Antibody Fv variants against an HTH arsR-type domain-containing protein

The target is an HTH arsR-type domain-containing protein: MESLGNPTRLRIYRMLVRAGYDGLPVGGLQQKLDIPGSTLSHHCRNLIEAGLMTQERIGTTLVCRANYKAMSALIGYLSDECCADGACEDVREAAKA

Starting Fv (each chain numbered sequentially; H: marks heavy-chain residues, L: light-chain residues, and target residues have no prefix): VH: QVQLQESGPGLVKPSETLSLTCTVSGFSVSFYDWHWVRQAPGKGLEWLGVIEDDGNTHYNTPFTSRLTISVDTSKNQFSLKLSSVTAADTAVYYCARDDRYAIDHWGQGTLVTVSS VL: EIVLTQSPDFQSVTPKEKVTITCRASQSVWRQLHWYQQKPDQSPKLLIKHASTLESGIPSRFSGSGSGTDFTLTINSLEAEDAATYYCQQSFYNYRTFGQGTKLEIK

Predicted structure:
Amino acid sequence: MESLGNPTRLRIYRMLVRAGYDGLPVGGLQQKLDIPGSTLSHHCRNLIEAGLMTQERIGTTLVCRANYKAMSALIGYLSDECCADGACEDVREAAKA
Amino acid sequence: QVQLQESGPGLVKPSETLSLTCTVSGFSVSFYDWHWVRQAPGKGLEWLGVIEDDGNTHYNTPFTSRLTISVDTSKNQFSLKLSSVTAADTAVYYCARDDRYAIDHWGQGTLVTVSS
Amino acid sequence: EIVLTQSPDFQSVTPKEKVTITCRASQSVWRQLHWYQQKPDQSPKLLIKHASTLESGIPSRFSGSGSGTDFTLTINSLEAEDAATYYCQQSFYNYRTFGQGTKLEIK
């Protein structure tokens, strides 16, 4: 969670979640963010070390993906308390997003 | 369930500003990215720009000096302003929702004619 | 800036036959390529997302394939209601690009 406290890392993570299982090549992340490659590499390393992101080399392409297992565990944890008290309507509305 | 409705003047004079609003129902404008796309009569689709859920905007290069896209979360709306219009800006204007990089919902479109 | 080139621009086709439309990107767009259908006087409608994923509610006769620069939309058994203009669109960059469109008419 500390890794997602940085606005850029949160944005990277959301971009990968939205990309689905296909993920995005690192060049695609850089293009969408318009940041220096060294800055992106630093953030990617942080996210990988935090278990939020994976990278796989496919040929000459480095493919980035969100770790959906970590996201599913977090969503499940937060939702359990919310649904127990009847606040499920807000959580359900957000999930429809 | 998600419905998008464009509104605004159908006739705009040259050199003035074209202003359109998209009213979103069925979901919060805060949770998606939102596009404006236009189509001149008999022509293809032309992407104008997007406003992302964090407020970042990206505009098609020819429009960067004339185009503003903004969000009003209190009214669940987003809007388009295109300044200094000419007859070349006559088109059907669509608002549209982006979900995970694909445009999955489109408004019905509104014709805007630029004429004196 | 990236260009999406569709082929053909126009095709007159017989019902029940297979139709193939191509989209070629001037640079790789990964799998972030989407297909839309637009019938006369209607809004565009999403058919295929992320190169090959069929949008909910779209008939299974539609399919998409490809990655990188070369993409294909296929209609396996053309129906009369499939007469429309078809557009590809990329979302790989922070800007979006539409192809020029492919118009299908029924013989």
């Amino acid at each position: 969670m500390e890794s997602l406290g940085n606005p850029t890392r949160l944005r990277i993570y959301r971009m990968l979640v939205r990309a689905g299982y296909d993920g995005l090549p690192v060049g695609g992340l850089q293009q969408k963010l318009d940041i220096p490659g060294s800055t992106l590499s630093h953030h990617c390393r942080n996210l990988i070390e935090a278990g939020l992101m994976t990278q796989e080399r496919i040929g000459t392409t480095l493919v980035c993906r969100a770790n959906y297992k970590a996201m599913s565990a977090l969503i499940g944890y937060l939702s359990d308390e919310c649904c127990a008290d009847g606040a499920c309507e807000d959580v359900r509305e957000a999930a429809k997003a | 369930q998600v419905q998008l409705q464009e509104s605004g003047p159908g006739l705009v004079k040259p050199s003035e500003t074209l202003s359109l609003t998209c009213t979103v129902s069925g979901f919060s404008v805060s949770f998606y990215d939102w596009h404006w796309v236009r189509q001149a009569p008999g022509k293809g689709l032309e992407w104008l720009g997007v406003i992302e859920d964090d407020g970042n905007t990206h505009y098609n290069t020819p429009f960067t000096s004339r185009l503003t896209i903004s969000v009003d979360t209190s009214k669940n709306q987003f809007s388009l302003k295109l300044s200094s219009v000419t007859a070349a800006d006559t088109a059907v204007y669509y608002c549209a929702r982006d979900d995970r990089y694909a445009i999955d919902h489109w408004g019905q479109g509104t014709l805007v004619t630029v004429s004196s | 800036e990236i260009v999406l080139t569709q082929s053909p621009d126009f095709q007159s086709v017989t019902p029940k036959e297979k139709v193939t439309i191509t989209c070629r990107a001037s640079q790789s767009v990964w799998r972030q390529l989407h297909w839309y259908q637009q019938k006369p006087d209607q809004s565009p409608k999403l058919l295929i997302k992320h190169a090959s994923t069929l949008e909910s509610g779209i008939p299974s006769r539609f399919s998409g394939s490809g990655s990188g620069t070369d993409f294909t939309l296929t209609i396996n058994s053309l129906e009369a209601e499939d007469a429309a203009t078809y557009y590809c669109q990329q979302s790989f960059y922070n800007y979006r690009t539409f192809g020029q469109g492919t118009k299908l008419e029924i013989k």

All structures and binding outcomes here are computed, and none has been measured.

Design 1. The likely effect of Y to K at position H:101 is that binding gets much weaker than in the starting design, which is the incumbent. In CDR-H3, H:Y101 lies against M15, R18, A19 and K32 and hydrogen-bonds to the M15 backbone. The lysine variant cannot be placed reliably. It probably suffers from trading a broad ring for a positive charge beside basic target residues.

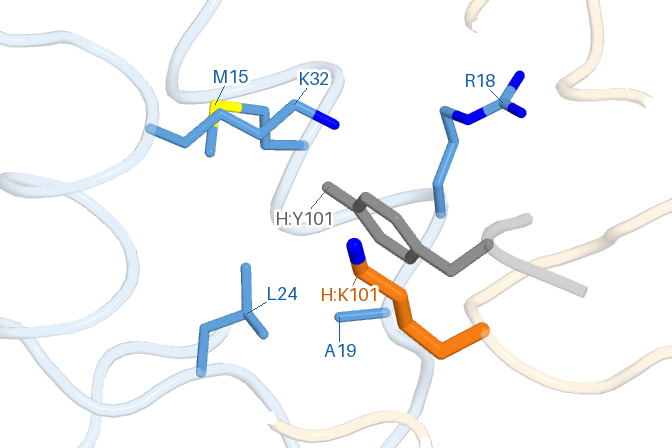
Y to K at position H:101, with the old side chain gray, the new one orange, and target M15, R18, A19, L24 and K32 blue. Throughout, dashed lines are the polar contacts of just the one model drawn; the discussion ignores those that don't recur across predictions.

Design 2. Carrying Q to F at position L:32, the binder is predicted to attach far less firmly. This CDR-L1 glutamine touches target L24 and hydrogen-bonds to K32. Phenylalanine is bulkier and cannot form that side-chain bond, which may explain why no dependable complex emerges.

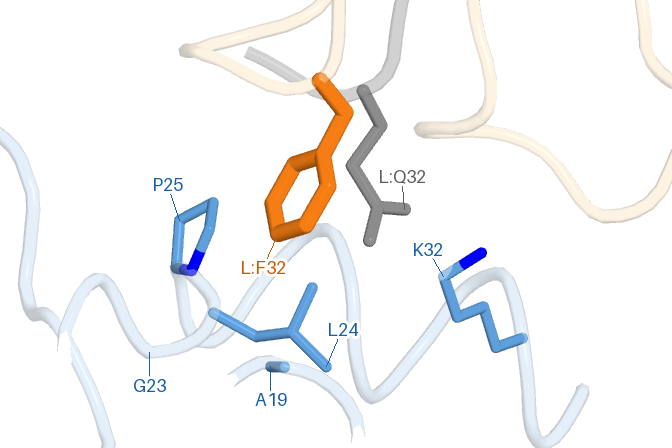
Q to F at position L:32, with target A19, L24, P25 and K32.

Design 3. Assessed for binding, the variant with W to Y at position L:30 is computed to bind much less strongly than the incumbent. L:W30, in CDR-L1, covers P25 and V63 and hydrogen-bonds to the loop backbone at D22 and G23. The tyrosine's placement is uncertain, but its smaller ring plausibly cannot span this patch.

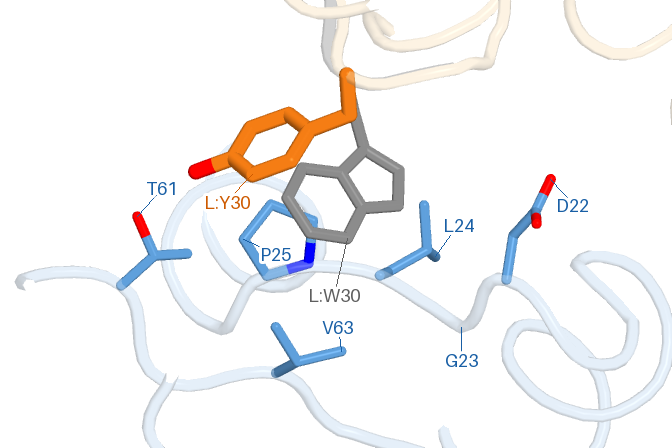
W to Y at position L:30, overlaid on the earlier pose, with target D22, G23, P25 and V63.

Design 4. The sequence containing F to A at position L:92 is expected to bind far more loosely. In CDR-L3, L:F92 rests on P25 and G28 while its backbone hydrogen-bonds to K32. The variant's binding mode is unresolved, and a methyl group probably leaves too much of this surface uncovered.

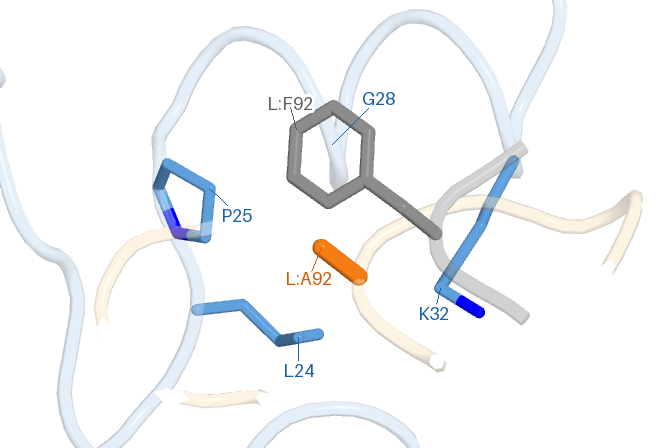
F to A at position L:92, with target L24, P25, G28 and K32.

Design 5. The predicted effect of S to W at position L:91 is much weaker binding. L:S91, in CDR-L3, hydrogen-bonds to K32 through its backbone. Tryptophan could in principle keep that bond, so the lack of a trustworthy complex suggests crowding by the large ring.

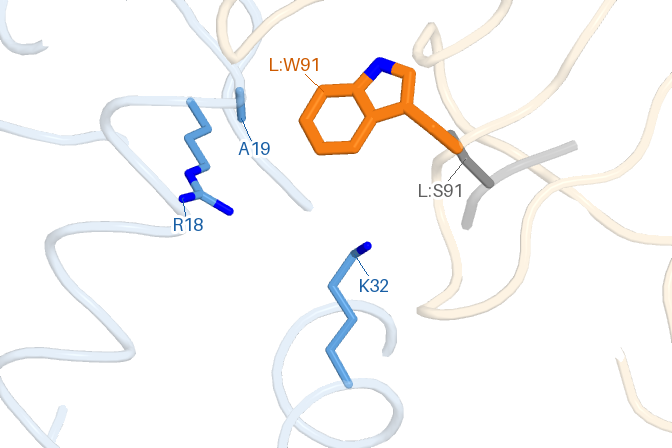
S to W at position L:91, with target R18, A19 and K32.

Design 6. With R to S at position L:31, the binder is expected to hold the target far less firmly. L:R31 reaches from CDR-L1 to lie along D22 and form a salt bridge with it. Serine is short and neutral, and loss of the charge pair is the likely cause, although the new geometry is uncertain.

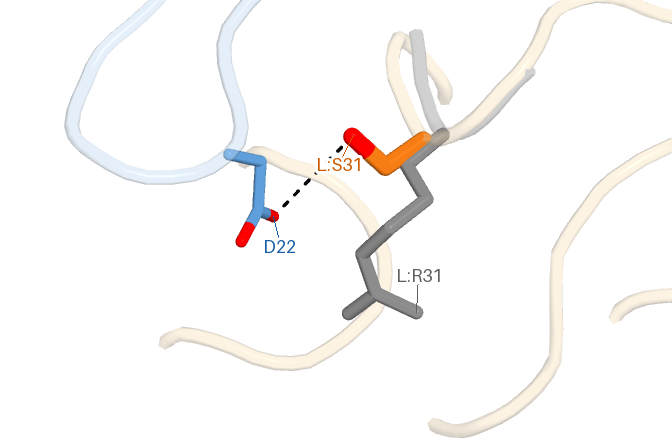
R to S at position L:31, with target D22.

Design 7. The variant with Y to M at position H:101 is modelled as binding much less strongly than the incumbent. Its contacts cannot be assigned reliably. Methionine is uncharged yet also fares poorly, which suggests that the tyrosine's ring or its bond to M15 matters, beyond any repulsion of lysine.

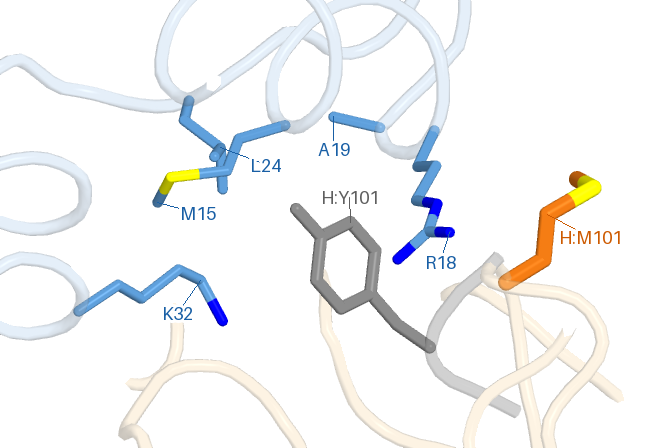
Y to M at position H:101, overlaid on the earlier pose, with target M15, R18, A19 and K32.

Design 8. The sequence containing W to L at position H:34 and Q to F at position L:32 is predicted to bind far more loosely. H:W34, in CDR-H1, has no persistent target contact, while the light-chain edit again removes the amide that meets K32. No clear binding mode results. That edit is damaging alone, so the part played by H:34 is unknown.

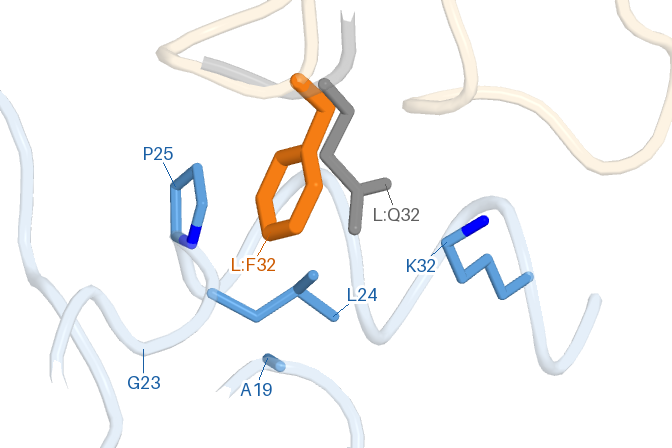
Q to F at position L:32, with target A19, G23, L24 and K32.

Design 9. The computed effect of F to Y at position L:92 is that binding gets much stronger, and this design becomes the incumbent. Tyrosine keeps the contacts with P25, G28 and K32. It adds packing against target L24, a hydrogen bond to the G28 backbone, and a bond from its own backbone to Q31. Nearby, L:W30 gains contact with target L24 and L:Q32 loses its bond to K32. Keeping the ring while adding a polar group appears to suit this surface, where glycine leaves the backbone accessible.

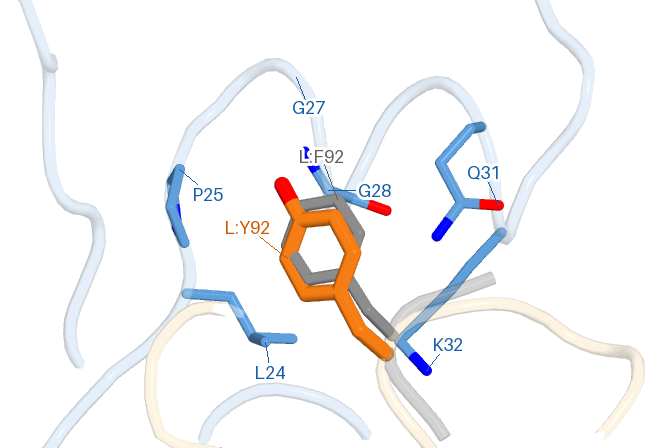
F to Y at position L:92, with target L24, P25, G28, Q31 and K32.

Design 10. Carrying R to D at position H:100 and Y to F at position H:101, the binder is predicted to attach far less firmly. H:100 still touches R18, and H:F101 lies against M15, R18, A19 and K32, but the bond to the M15 backbone is gone. R18 gains a salt bridge with H:D98 and loses that with H:D53, and L:W30 loses its bond to D22. The missing hydroxyl is a plausible cause, though this design cannot separate the edits.

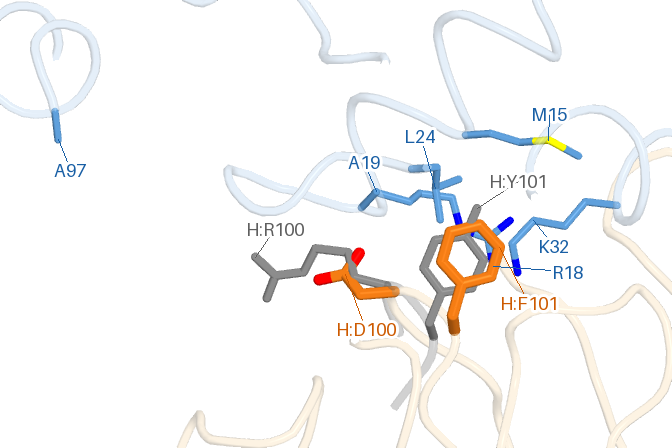
R to D at position H:100 and Y to F at position H:101, with target M15, R18, A19 and K32.

Design 11. Assessed for binding, the variant with N to I at position H:56 is computed to bind about as strongly as the incumbent. Either side chain only grazes R11 from CDR-H2, which fits the indifference to polarity. The edit is not kept.

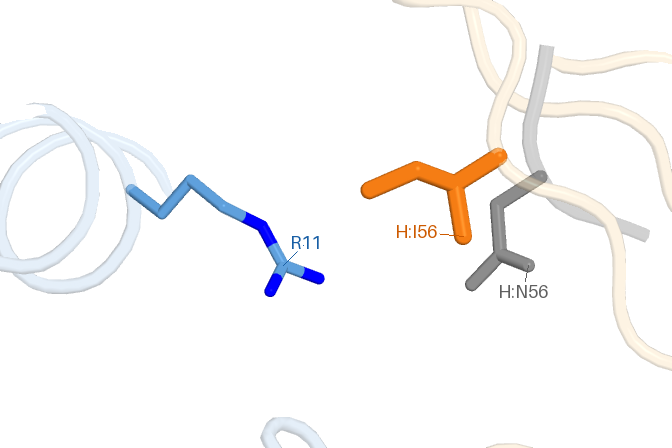
N to I at position H:56, with target R11.

Design 12. The sequence containing Q to F at position L:32, now alongside L:Y92, is expected to bind far more loosely. Again no reliable complex results. In this incumbent the glutamine touches target L24 without bonding to K32, so excess bulk explains the repeated penalty better than a lost hydrogen bond alone.

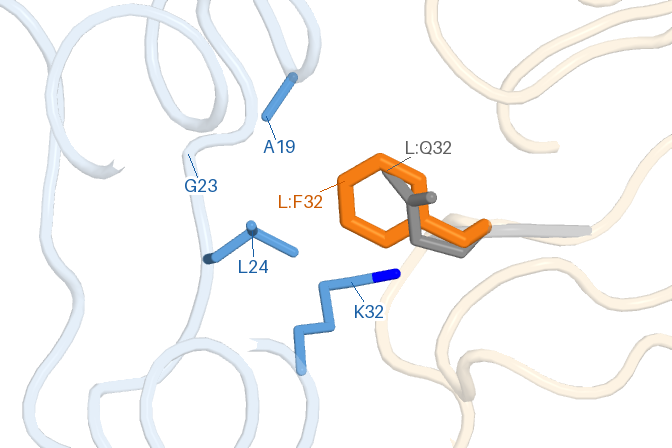
Q to F at position L:32, overlaid on the earlier pose, with target A19, G23, L24 and K32.

Design 13. The expected effect of Y to L at position H:32 with W to T at position L:30 is much weaker binding. H:Y32, in CDR-H1, has no lasting contact in the incumbent, whereas L:W30 engages D22 through P25 and V63. Losing the indole is the likelier cause, but the edits are confounded and the variant's placement is doubtful.

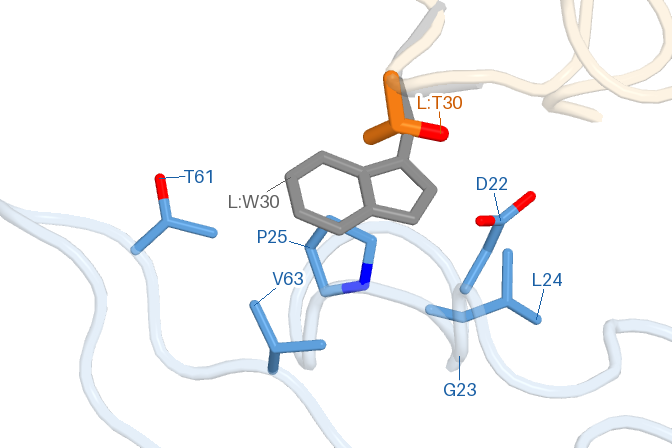
W to T at position L:30, overlaid on the earlier pose, with target D22, G23, L24, P25 and V63.

Design 14. With D to Y at position H:33 and Y to L at position H:101, the binder is modelled as attaching far less firmly. The edits remove both the CDR-H1 carboxylate that pairs with R18 and the tyrosine that bonds to M15. Either loss could be responsible, and the new contacts are unresolved.

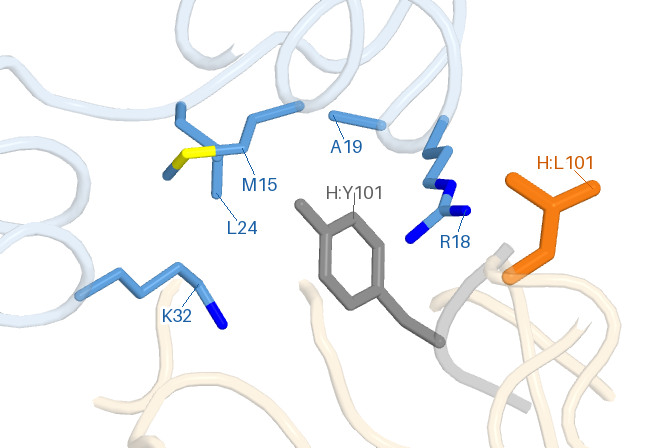
Y to L at position H:101, overlaid on the earlier pose, with target M15, R18, A19 and K32.

Design 15. The variant with D to E at position H:98 is predicted to bind more strongly than the incumbent and replaces it. This CDR-H3 edit lengthens the side chain while keeping its charge. Neither residue contacts the target consistently, so the contacts do not explain the gain.

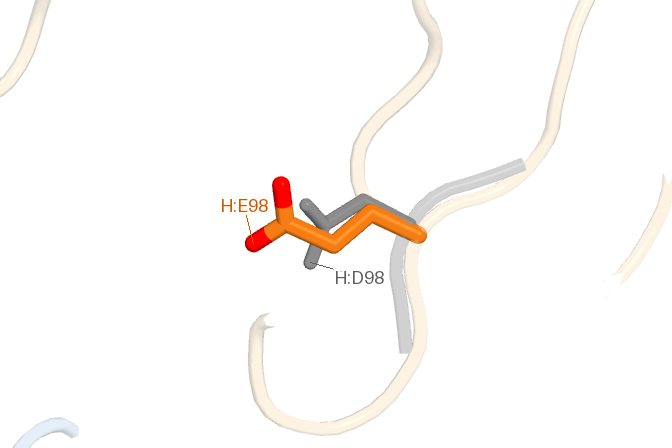
D to E at position H:98, with no target residue near enough to draw.

Design 16. The sequence containing N to I at position H:56 and Y to Q at position L:95 is computed to bind more tightly and becomes the incumbent. H:56 still just brushes R11, and L:95, in CDR-L3, has no stable target contact before or after. The neutral result of design 11 hints at a role for L:Q95, but that edit is not isolated and the contacts offer no mechanism.

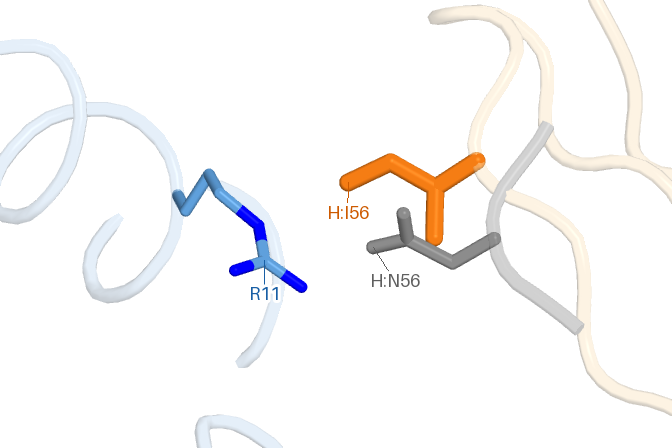
N to I at position H:56, beside target R11.

Design 17. The predicted effect of R to D at position H:100 is that binding gets neither appreciably stronger nor weaker, so the incumbent stays. Aspartate keeps the contact with R18 and adds a salt bridge. H:E98 also pairs with R18 while H:D53 lets go, so the arginine seems merely to exchange partners. This points to H:F101 as the main liability in design 10, although the backgrounds differ.

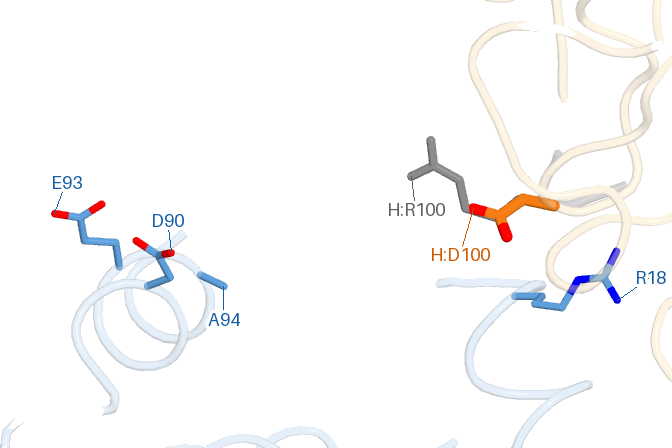
R to D at position H:100, with target R18, D90, E93 and A94.

Design 18. Carrying W to L at position L:30, the binder is expected to attach far less firmly. No dependable pose emerges. Leucine is hydrophobic, but its side chain cannot hydrogen-bond to the D22 and G23 backbone and offers less surface to target L24, P25 and V63. Together with the tyrosine result, this suggests that the indole's size and shape matter.

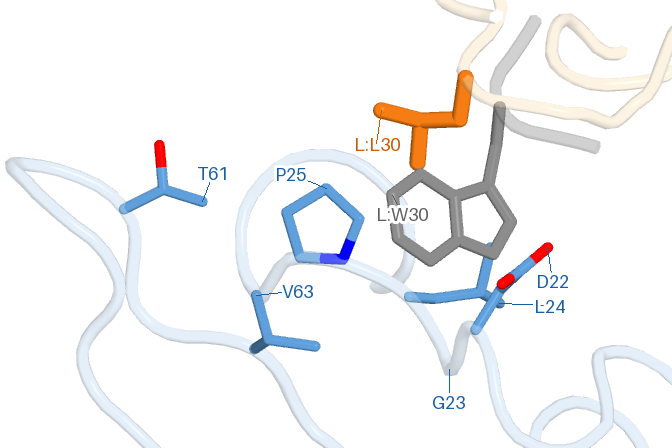
W to L at position L:30, with target D22, G23, L24, P25 and V63.

The best overall is design 16, predicted to bind far more strongly than the start, with a confidently modelled interface. It carries F to Y at position L:92, D to E at position H:98, N to I at position H:56 and Y to Q at position L:95.

Final Fv: VH: QVQLQESGPGLVKPSETLSLTCTVSGFSVSFYDWHWVRQAPGKGLEWLGVIEDDGITHYNTPFTSRLTISVDTSKNQFSLKLSSVTAADTAVYYCAREDRYAIDHWGQGTLVTVSS VL: EIVLTQSPDFQSVTPKEKVTITCRASQSVWRQLHWYQQKPDQSPKLLIKHASTLESGIPSRFSGSGSGTDFTLTINSLEAEDAATYYCQQSYYNQRTFGQGTKLEIK

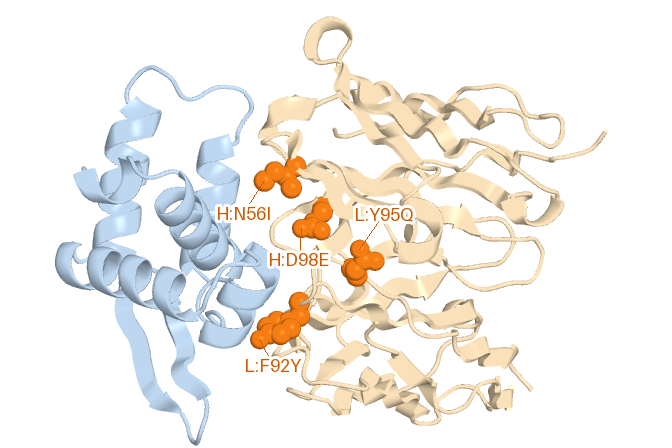
The final complex, with the target pale blue, the binder pale orange and side chains that differ from the start as orange spheres.

Against this target, the predictions favor aromatic side chains that can also hydrogen-bond to backbone: tryptophan at L:30 over the D22 to P25 loop, tyrosine at L:92 by P25 and G28, and tyrosine at H:101 against M15, R18 and A19. Around these they favor complementary charges, with arginine at L:31 for D22, and the best design retains aspartates at H:33 for R18 and H:53 for R14 and R18. Near K32, modestly sized polar residues suit L:32 and L:91. H:56 and H:100 tolerate the substitutions tried, while glutamate at H:98 and the pairing of H:I56 with L:Q95 help for reasons the contacts do not reveal. The predictions argue against shrinking the key aromatics, removing their hydrogen-bonding groups, replacing L:R31 with a short neutral residue, or forcing large rings into L:32 and L:91.